Client: A loop phenylalanine sits in the site on my target, dihydroorotase from Arenibacter, possibly just one domain of it.

The target sequence is: MKTVLTALYFFLGITLLQASTTTNELDDLEVGSVLMIGSPSANLYEHIEVPRMNFIIKKGGIPNYKTLFQSKVIVSKMEVMPDGSKVVHLKRQNGKRFFNSHSYIKARLKEAIDTEELVRL

My starting nanobody is: QVQLQESGGGLVQAGGSLRLSCAASGSDLIGAILGWYRQAPGKQRELVAHSPSLRRLTYADSVKGRFTISRDNAKNTVYLQMNSLKPEDTAVYYCNALVRVGDDDPEDYWGQGTQVTVSS

In silico complex, binder last:
Amino acid sequence: MKTVLTALYFFLGITLLQASTTTNELDDLEVGSVLMIGSPSANLYEHIEVPRMNFIIKKGGIPNYKTLFQSKVIVSKMEVMPDGSKVVHLKRQNGKRFFNSHSYIKARLKEAIDTEELVRL
Amino acid sequence: QVQLQESGGGLVQAGGSLRLSCAASGSDLIGAILGWYRQAPGKQRELVAHSPSLRRLTYADSVKGRFTISRDNAKNTVYLQMNSLKPEDTAVYYCNALVRVGDDDPEDYWGQGTQVTVSS
């Protein structure tokens, strides 16, 4: 979104440009883009859909959520939801499974980028 | 091996300003959790500023409004801008980074510290 308030109105230096940067960043992301998982925005990741611990364990995995932090990931699929929002599938760049159990995880793209749960390289 | 090196400390009069720098080597700081801590003689090390991400920043109440943490990922450097310094800010200042190297678990790294002395 942009068209914001004073968007058209002003001011390179300052106020306007800060508000719009996130929207511009999303236009460049596509399948094959490499991102990094950042820190959770709350006690756990809110916009990266982390599998529940019991599901990880049932698949023989290790539910160590710290292994997500600073993992490099590749967008393997991008879905546009009915409301226009984007959900991405993320695979580890190194080819390994998350938690030794999950080949991919999902994320709400805009929210994860806005909150820096996903970080552009 | 990740190493952090602080610089920019020194003696300054009350009301003055200093800018601390912390240069990282052995890894980049993209996505890292960064912080500045300080320790006055006889006291426990305390958090001064915390930056879990580029835009998320928090500060100790005693420095809020006077200190600013920032990072420059291209220069692999963390900064602490300290304005309106008070004698109570006298301490050794340490930078800290939580960083993953390769496939290992993330670890905390610390600099050796830089002395800041604020005279009346």

How do they meet?

Consultant: That residue, target Phe69, lies against binder Ile33 in CDR1 and Leu98 and Pro106 in CDR3. Binder Ile30 and Arg100 hydrogen-bond through their backbones to target Gln70, while CDR2 engages target Ser39 and Glu116. All structures and binding effects here are computed and would need experimental confirmation.

Client: Taking the best design so far as the parent, what is the predicted effect of G31L+R100S on binding?

Consultant: Strongly negative, with no reliable pose. In the parent, binder Gly31 grazes target Met36, Phe69 and Gln70, and binder Arg100 hydrogen-bonds to the target backbone at Lys66, Thr67 and Phe69. Leucine may crowd the first spot, and serine probably lacks arginine's reach. Neither edit is kept.

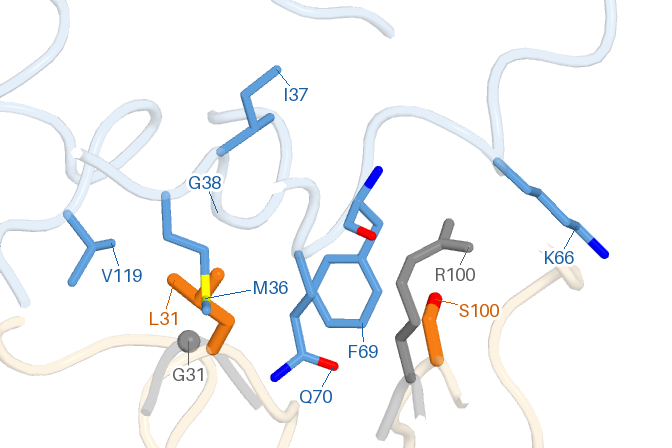
G31L+R100S is laid onto the parent's pose near target Met36, Lys66, Phe69 and Gln70, with old side chains gray, new ones orange and target residues blue. Dashes in these pictures mark polar contacts in a single prediction; the text follows the consensus of the predictions, so the two can differ.

Client: In which direction does L34A+S53G push predicted binding?

Consultant: Upward, making this the parent. Binder position 34 in CDR1 has no steady target contact either way. In CDR2, glycine gives up Ser53's hydrogen bond and packing with target Glu116. Elsewhere, binder Asp28 gains a backbone hydrogen bond to target Gln70, binder Arg100 shifts some contacts toward target Phe69 and Ser71, and binder Asp103 loses its bond to target Asn94. Smaller residues may let the loops resettle, though neither edit can be credited alone.

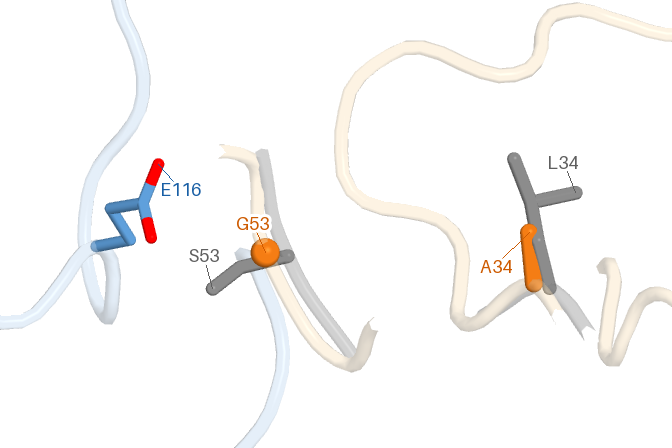
L34A+S53G is shown with target Glu116.

Client: Where does the I30T+G31N mutant stand relative to the parent?

Consultant: Far behind in predicted binding, with no dependable pose. Binder Ile30 normally rests on a hydrophobic patch of target Met36, Val119 and Leu121. The smaller, polar threonine probably covers it poorly, and asparagine may not fit where Gly31 approaches the target.

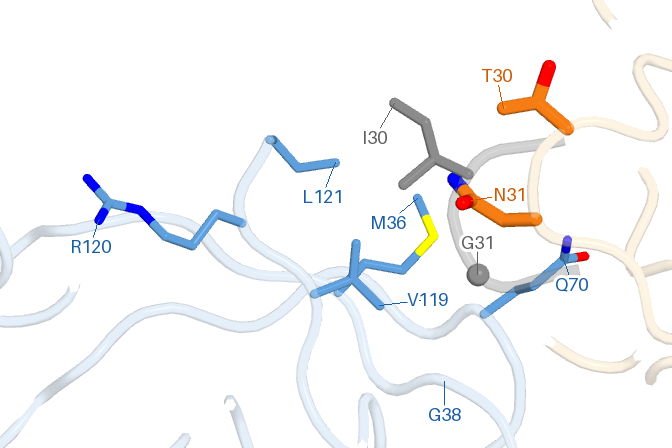
I30T+G31N is shown with target Met36, Gln70, Val119 and Leu121.

Client: What is the effect of G31S+L98A, briefly?

Consultant: Strongly negative, as predicted, and the binder's placement is uncertain. Alanine would remove much of binder Leu98's packing against target Phe69. Even serine might be too large at binder position 31, but the pair leaves that unresolved.

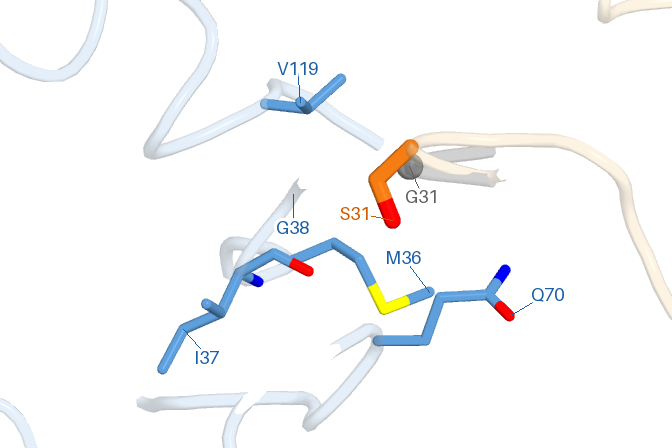
G31S is laid onto the parent's pose near target Met36, Gly38 and Gln70.

Client: Which way does I33E+P52K push binding?

Consultant: Upward in the prediction, so both edits carry forward. Binder Glu33 keeps isoleucine's packing against target Ser39 and Phe69 and adds a hydrogen bond to Ser39, a plausible use of its carbon stem and polar tip. Binder Lys52 leans on that serine, replacing Pro52's backbone hydrogen bond. The pair advances although binder Arg55 loses its salt bridge to target Glu116, and binder Arg56 loses hydrogen bonds to the target's Ser39 side chain and Thr115 backbone.

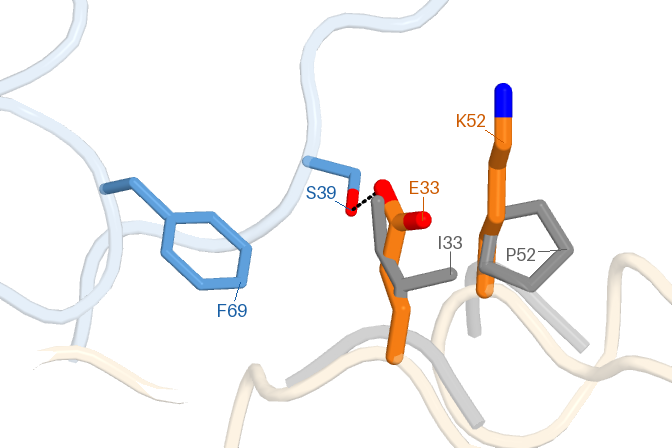
I33E+P52K is shown with target Ser39 and Phe69.

Client: Where does R56H+D103S stand against this parent?

Consultant: Far behind in modelled binding, without a trustworthy pose. Binder Arg56 hydrogen-bonds to the target backbone at Ser39 and Pro40, while Asp103 in CDR3 forms salt bridges with target Arg92 and Lys96. Histidine is shorter and serine uncharged, so both attachments may suffer.

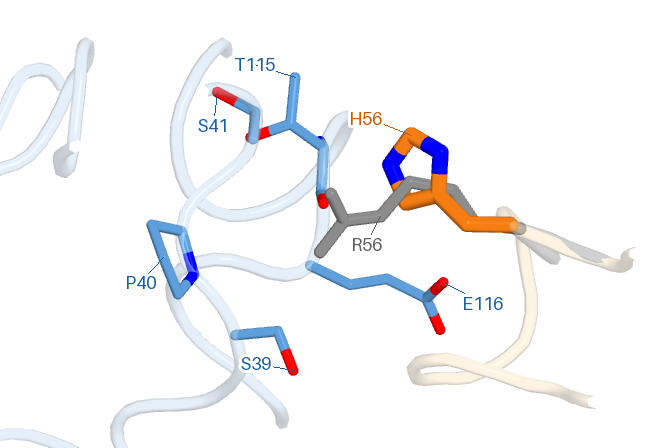
R56H is laid onto the parent's pose near target Ser39, Pro40 and Ser41.

Client: What effect does G31R+D105H have?

Consultant: A strongly negative one on predicted binding, and no clear pose emerges. Binder Gly31 skims the target's Met36 to Ser39 stretch, where arginine probably has no room. In CDR3, histidine may also disturb Asp105's hydrogen bond to target Asn64.

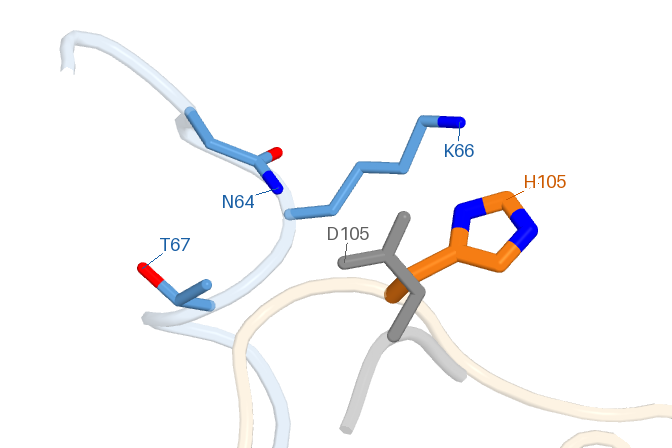
D105H is laid onto the parent's pose near target Asn64, Lys66 and Thr67.

Client: In which direction does L29R+A32T move predicted binding?

Consultant: Sharply downward, leaving the pose unresolved. In CDR1, Leu29 only brushes target Gln70, and Ala32 brushes target Phe69 and Gln70. Such light contacts don't explain the drop, though added charge or branching could distort the loop.

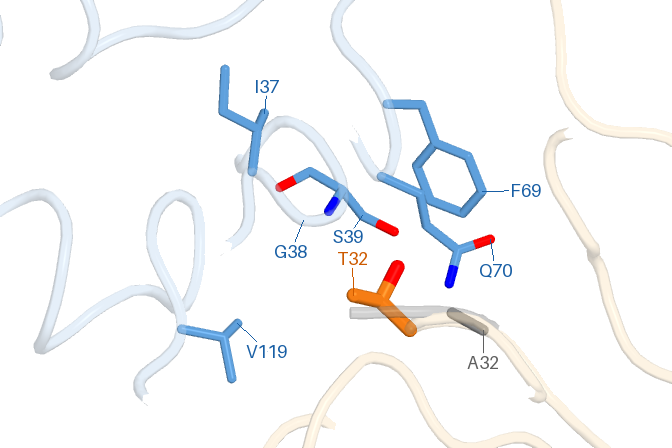
A32T is laid onto the parent's pose near target Gly38, Phe69 and Gln70.

Client: Where does E107Q+D108N stand relative to the parent?

Consultant: Ahead in predicted binding, and it becomes the parent. Neither CDR3 position touches the target steadily, before or after, although binder Arg56 gains a hydrogen bond to the backbone of target Ser41. Removing negative charge may help indirectly, but the local contacts offer no explanation.

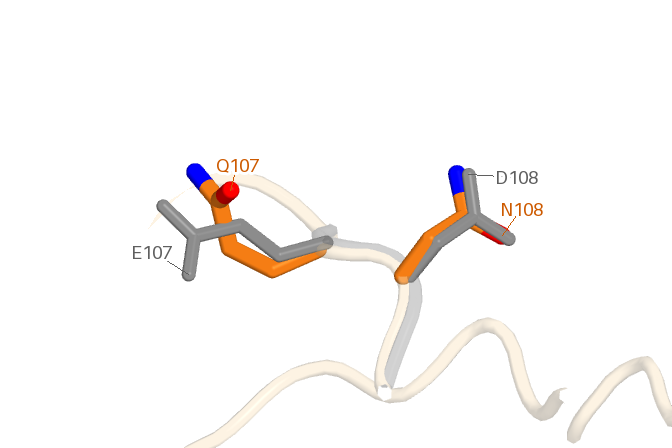
E107Q+D108N is shown with no target residue close enough to draw.

Client: What is the expected effect of R55Y+V99P on binding?

Consultant: Strongly negative, with no convincing placement. Binder Arg55 lies against target Glu116 and hydrogen-bonds to the backbone of helical target residues Ile113 and Asp114, which tyrosine is unlikely to reproduce. Binder Val99 only grazes target Phe69 and Gln70, but proline could bend CDR3 beside Arg100.

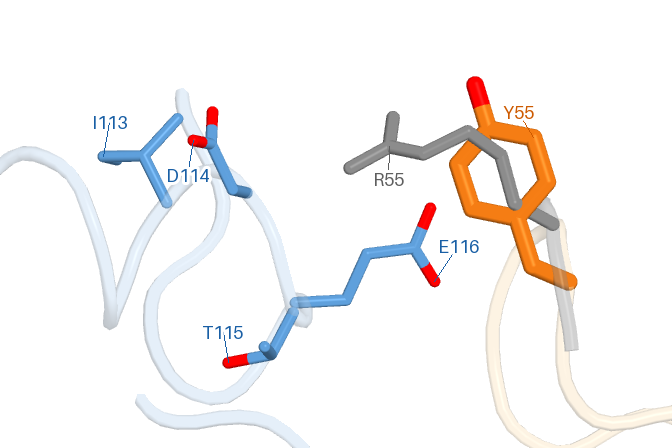
R55Y is shown with target Ile113, Asp114, Thr115 and Glu116.

Client: Which way does I30V+A32L push binding?

Consultant: Steeply downward, by prediction. Binder Val30 loses isoleucine's hydrophobic packing and its backbone bond to target Gln70. Binder Leu32 now presses on target Met36, Phe69, Gln70 and Val119, yet binder Glu33 loses its packing and Asp28 its hydrogen bond. CDR1 seems to rearrange at a cost the new contacts don't repay.

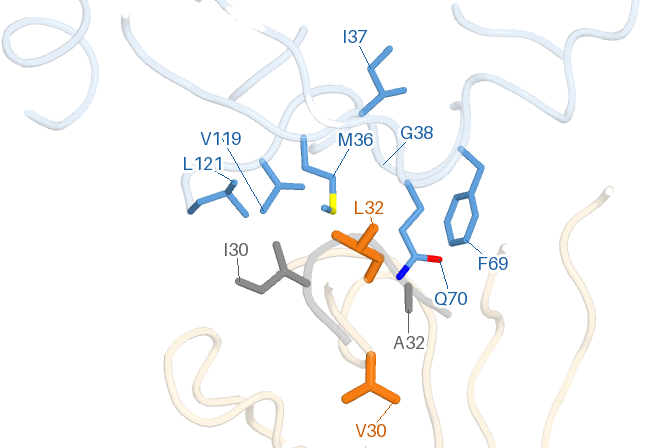
I30V+A32L is shown with target Met36, Phe69, Gln70, Val119 and Leu121.

Client: How does the A32K+D105S mutant compare with the parent?

Consultant: It falls far behind in computed binding. Binder Lys32 settles against target Met36 and Gln70, but binder Asp28 and Ile30 lose their backbone bonds to that glutamine, and Ile30 leaves the methionine. Bulk at position 32 again appears to displace its neighbours. Binder Ser105 also lacks aspartate's hydrogen bond to target Asn64.

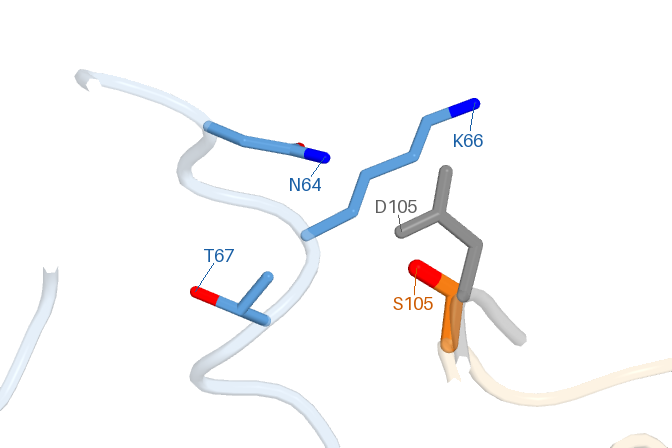
D105S is shown with target Asn64, Lys66 and Thr67.

Client: What is the effect of K52H+P106E?

Consultant: Strongly negative for predicted binding, with no settled pose. Histidine may not match binder Lys52's fit against target Ser39. Binder Pro106 rests on target Lys66 and Phe69, and glutamate replaces its rigid, nonpolar ring with a flexible, charged chain that may suit the phenylalanine poorly.

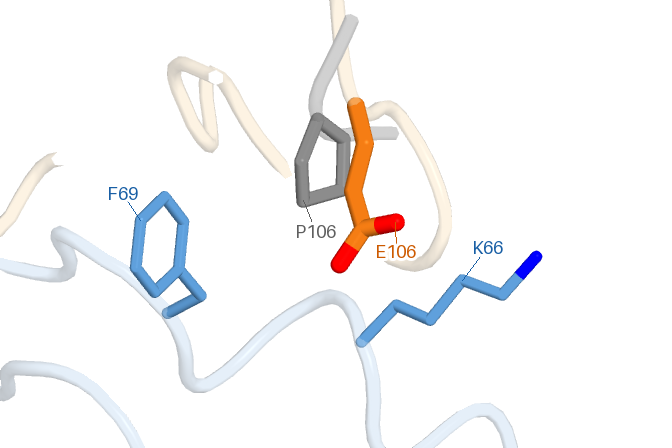
P106E is laid onto the parent's pose near target Lys66 and Phe69.

Client: In which direction does D28Q+P106Y push modelled binding?

Consultant: Far downward, and the pose is uncertain. Binder Asp28 bonds to target Gln70 through its backbone, so any harm from glutamine is probably indirect. Tyrosine could in principle pack against target Phe69, but may be too bulky or lose the loop shape that binder Pro106 sets.

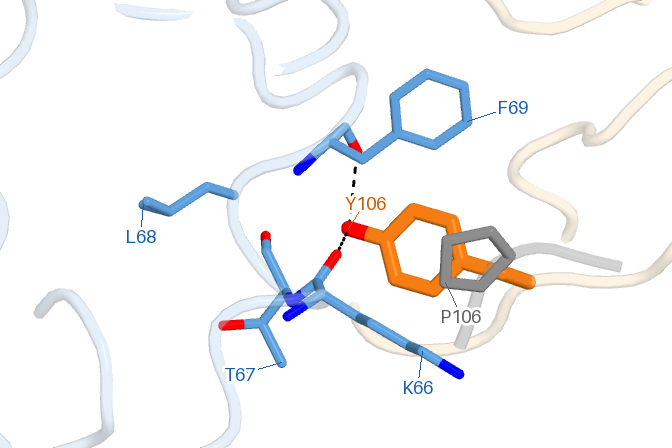
P106Y is shown with target Lys66, Thr67, Leu68 and Phe69.

Client: Where does K52D+L54F stand against the parent?

Consultant: Far behind in predicted binding, lacking a credible pose. Aspartate shortens binder Lys52's reach toward target Ser39 and reverses its charge in a loop facing target Glu116. Binder Leu54 holds that glutamate through a backbone hydrogen bond, which a bulky ring might displace.

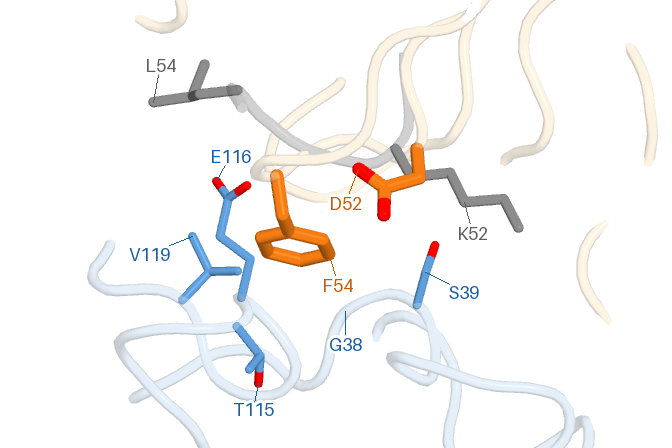
K52D+L54F is laid onto the parent's pose near target Ser39, Thr115 and Glu116.

Client: What is the effect of G53V+D103G?

Consultant: Strongly negative for expected binding. Binder Val53 packs against target Glu116, which glycine only skims, but binder Gly103 forfeits the salt bridges to target Arg92 and Lys96. Binder Arg100 also stops packing against target Phe69. Lost charge pairing is a plausible cause, though valine may contribute.

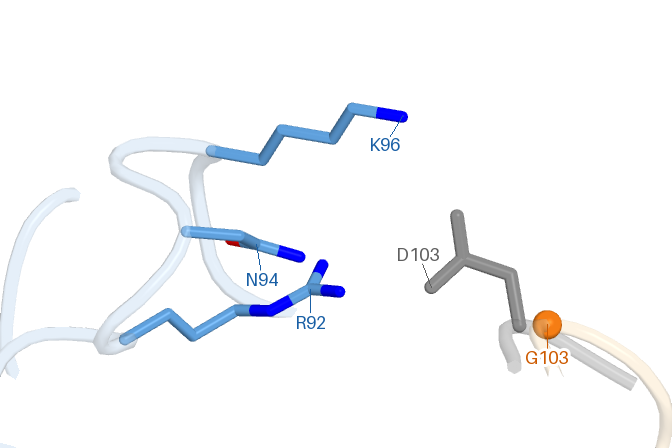
D103G is shown with target Arg92, Asn94 and Lys96.

Client: Which design comes out best overall?

Consultant: The one carrying I33E+L34A+P52K+S53G+E107Q+D108N. It is predicted to bind far better than the start, with a confidently modelled interface.

Its sequence is: QVQLQESGGGLVQAGGSLRLSCAASGSDLIGAEAGWYRQAPGKQRELVAHSKGLRRLTYADSVKGRFTISRDNAKNTVYLQMNSLKPEDTAVYYCNALVRVGDDDPQNYWGQGTQVTVSS

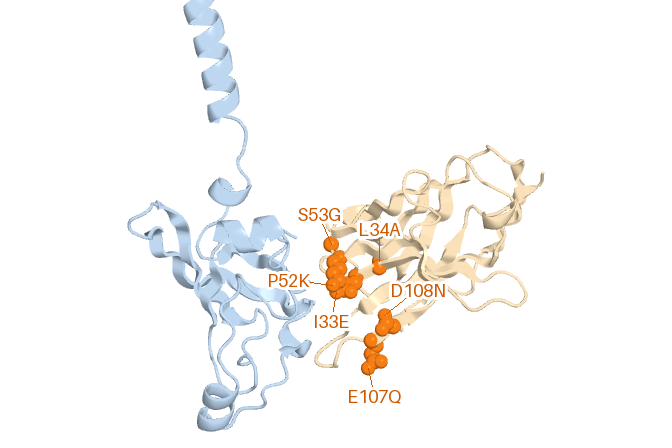
The whole final complex is shown with the target pale blue, the binder pale orange and side chains that differ from the start as orange spheres.

Client: What does this target want from a binder?

Consultant: The predictions favor nonpolar packing at the centre: binder Ile30 on target Met36, Val119 and Leu121, and binder Leu98 and Pro106 around target Phe69. Around that, they favor long hydrogen-bond donors, binder Arg55, Arg56 and Arg100, reaching the target backbone. Acidic residues suit places with a partner: binder Asp103 with target Arg92 and Lys96, binder Asp105 with target Asn64, and binder Glu33, alongside Lys52, with target Ser39. Small residues are favored at binder positions 34 and 53, and neutral amides at 107 and 108.

Because the edits come in pairs, each single-position preference is an inference. With that caution, the predictions argue against enlarging binder Gly31 or Ala32, replacing Pro106, or trading the binder's bonds to target Gln70, Arg92 and Lys96 for extra packing.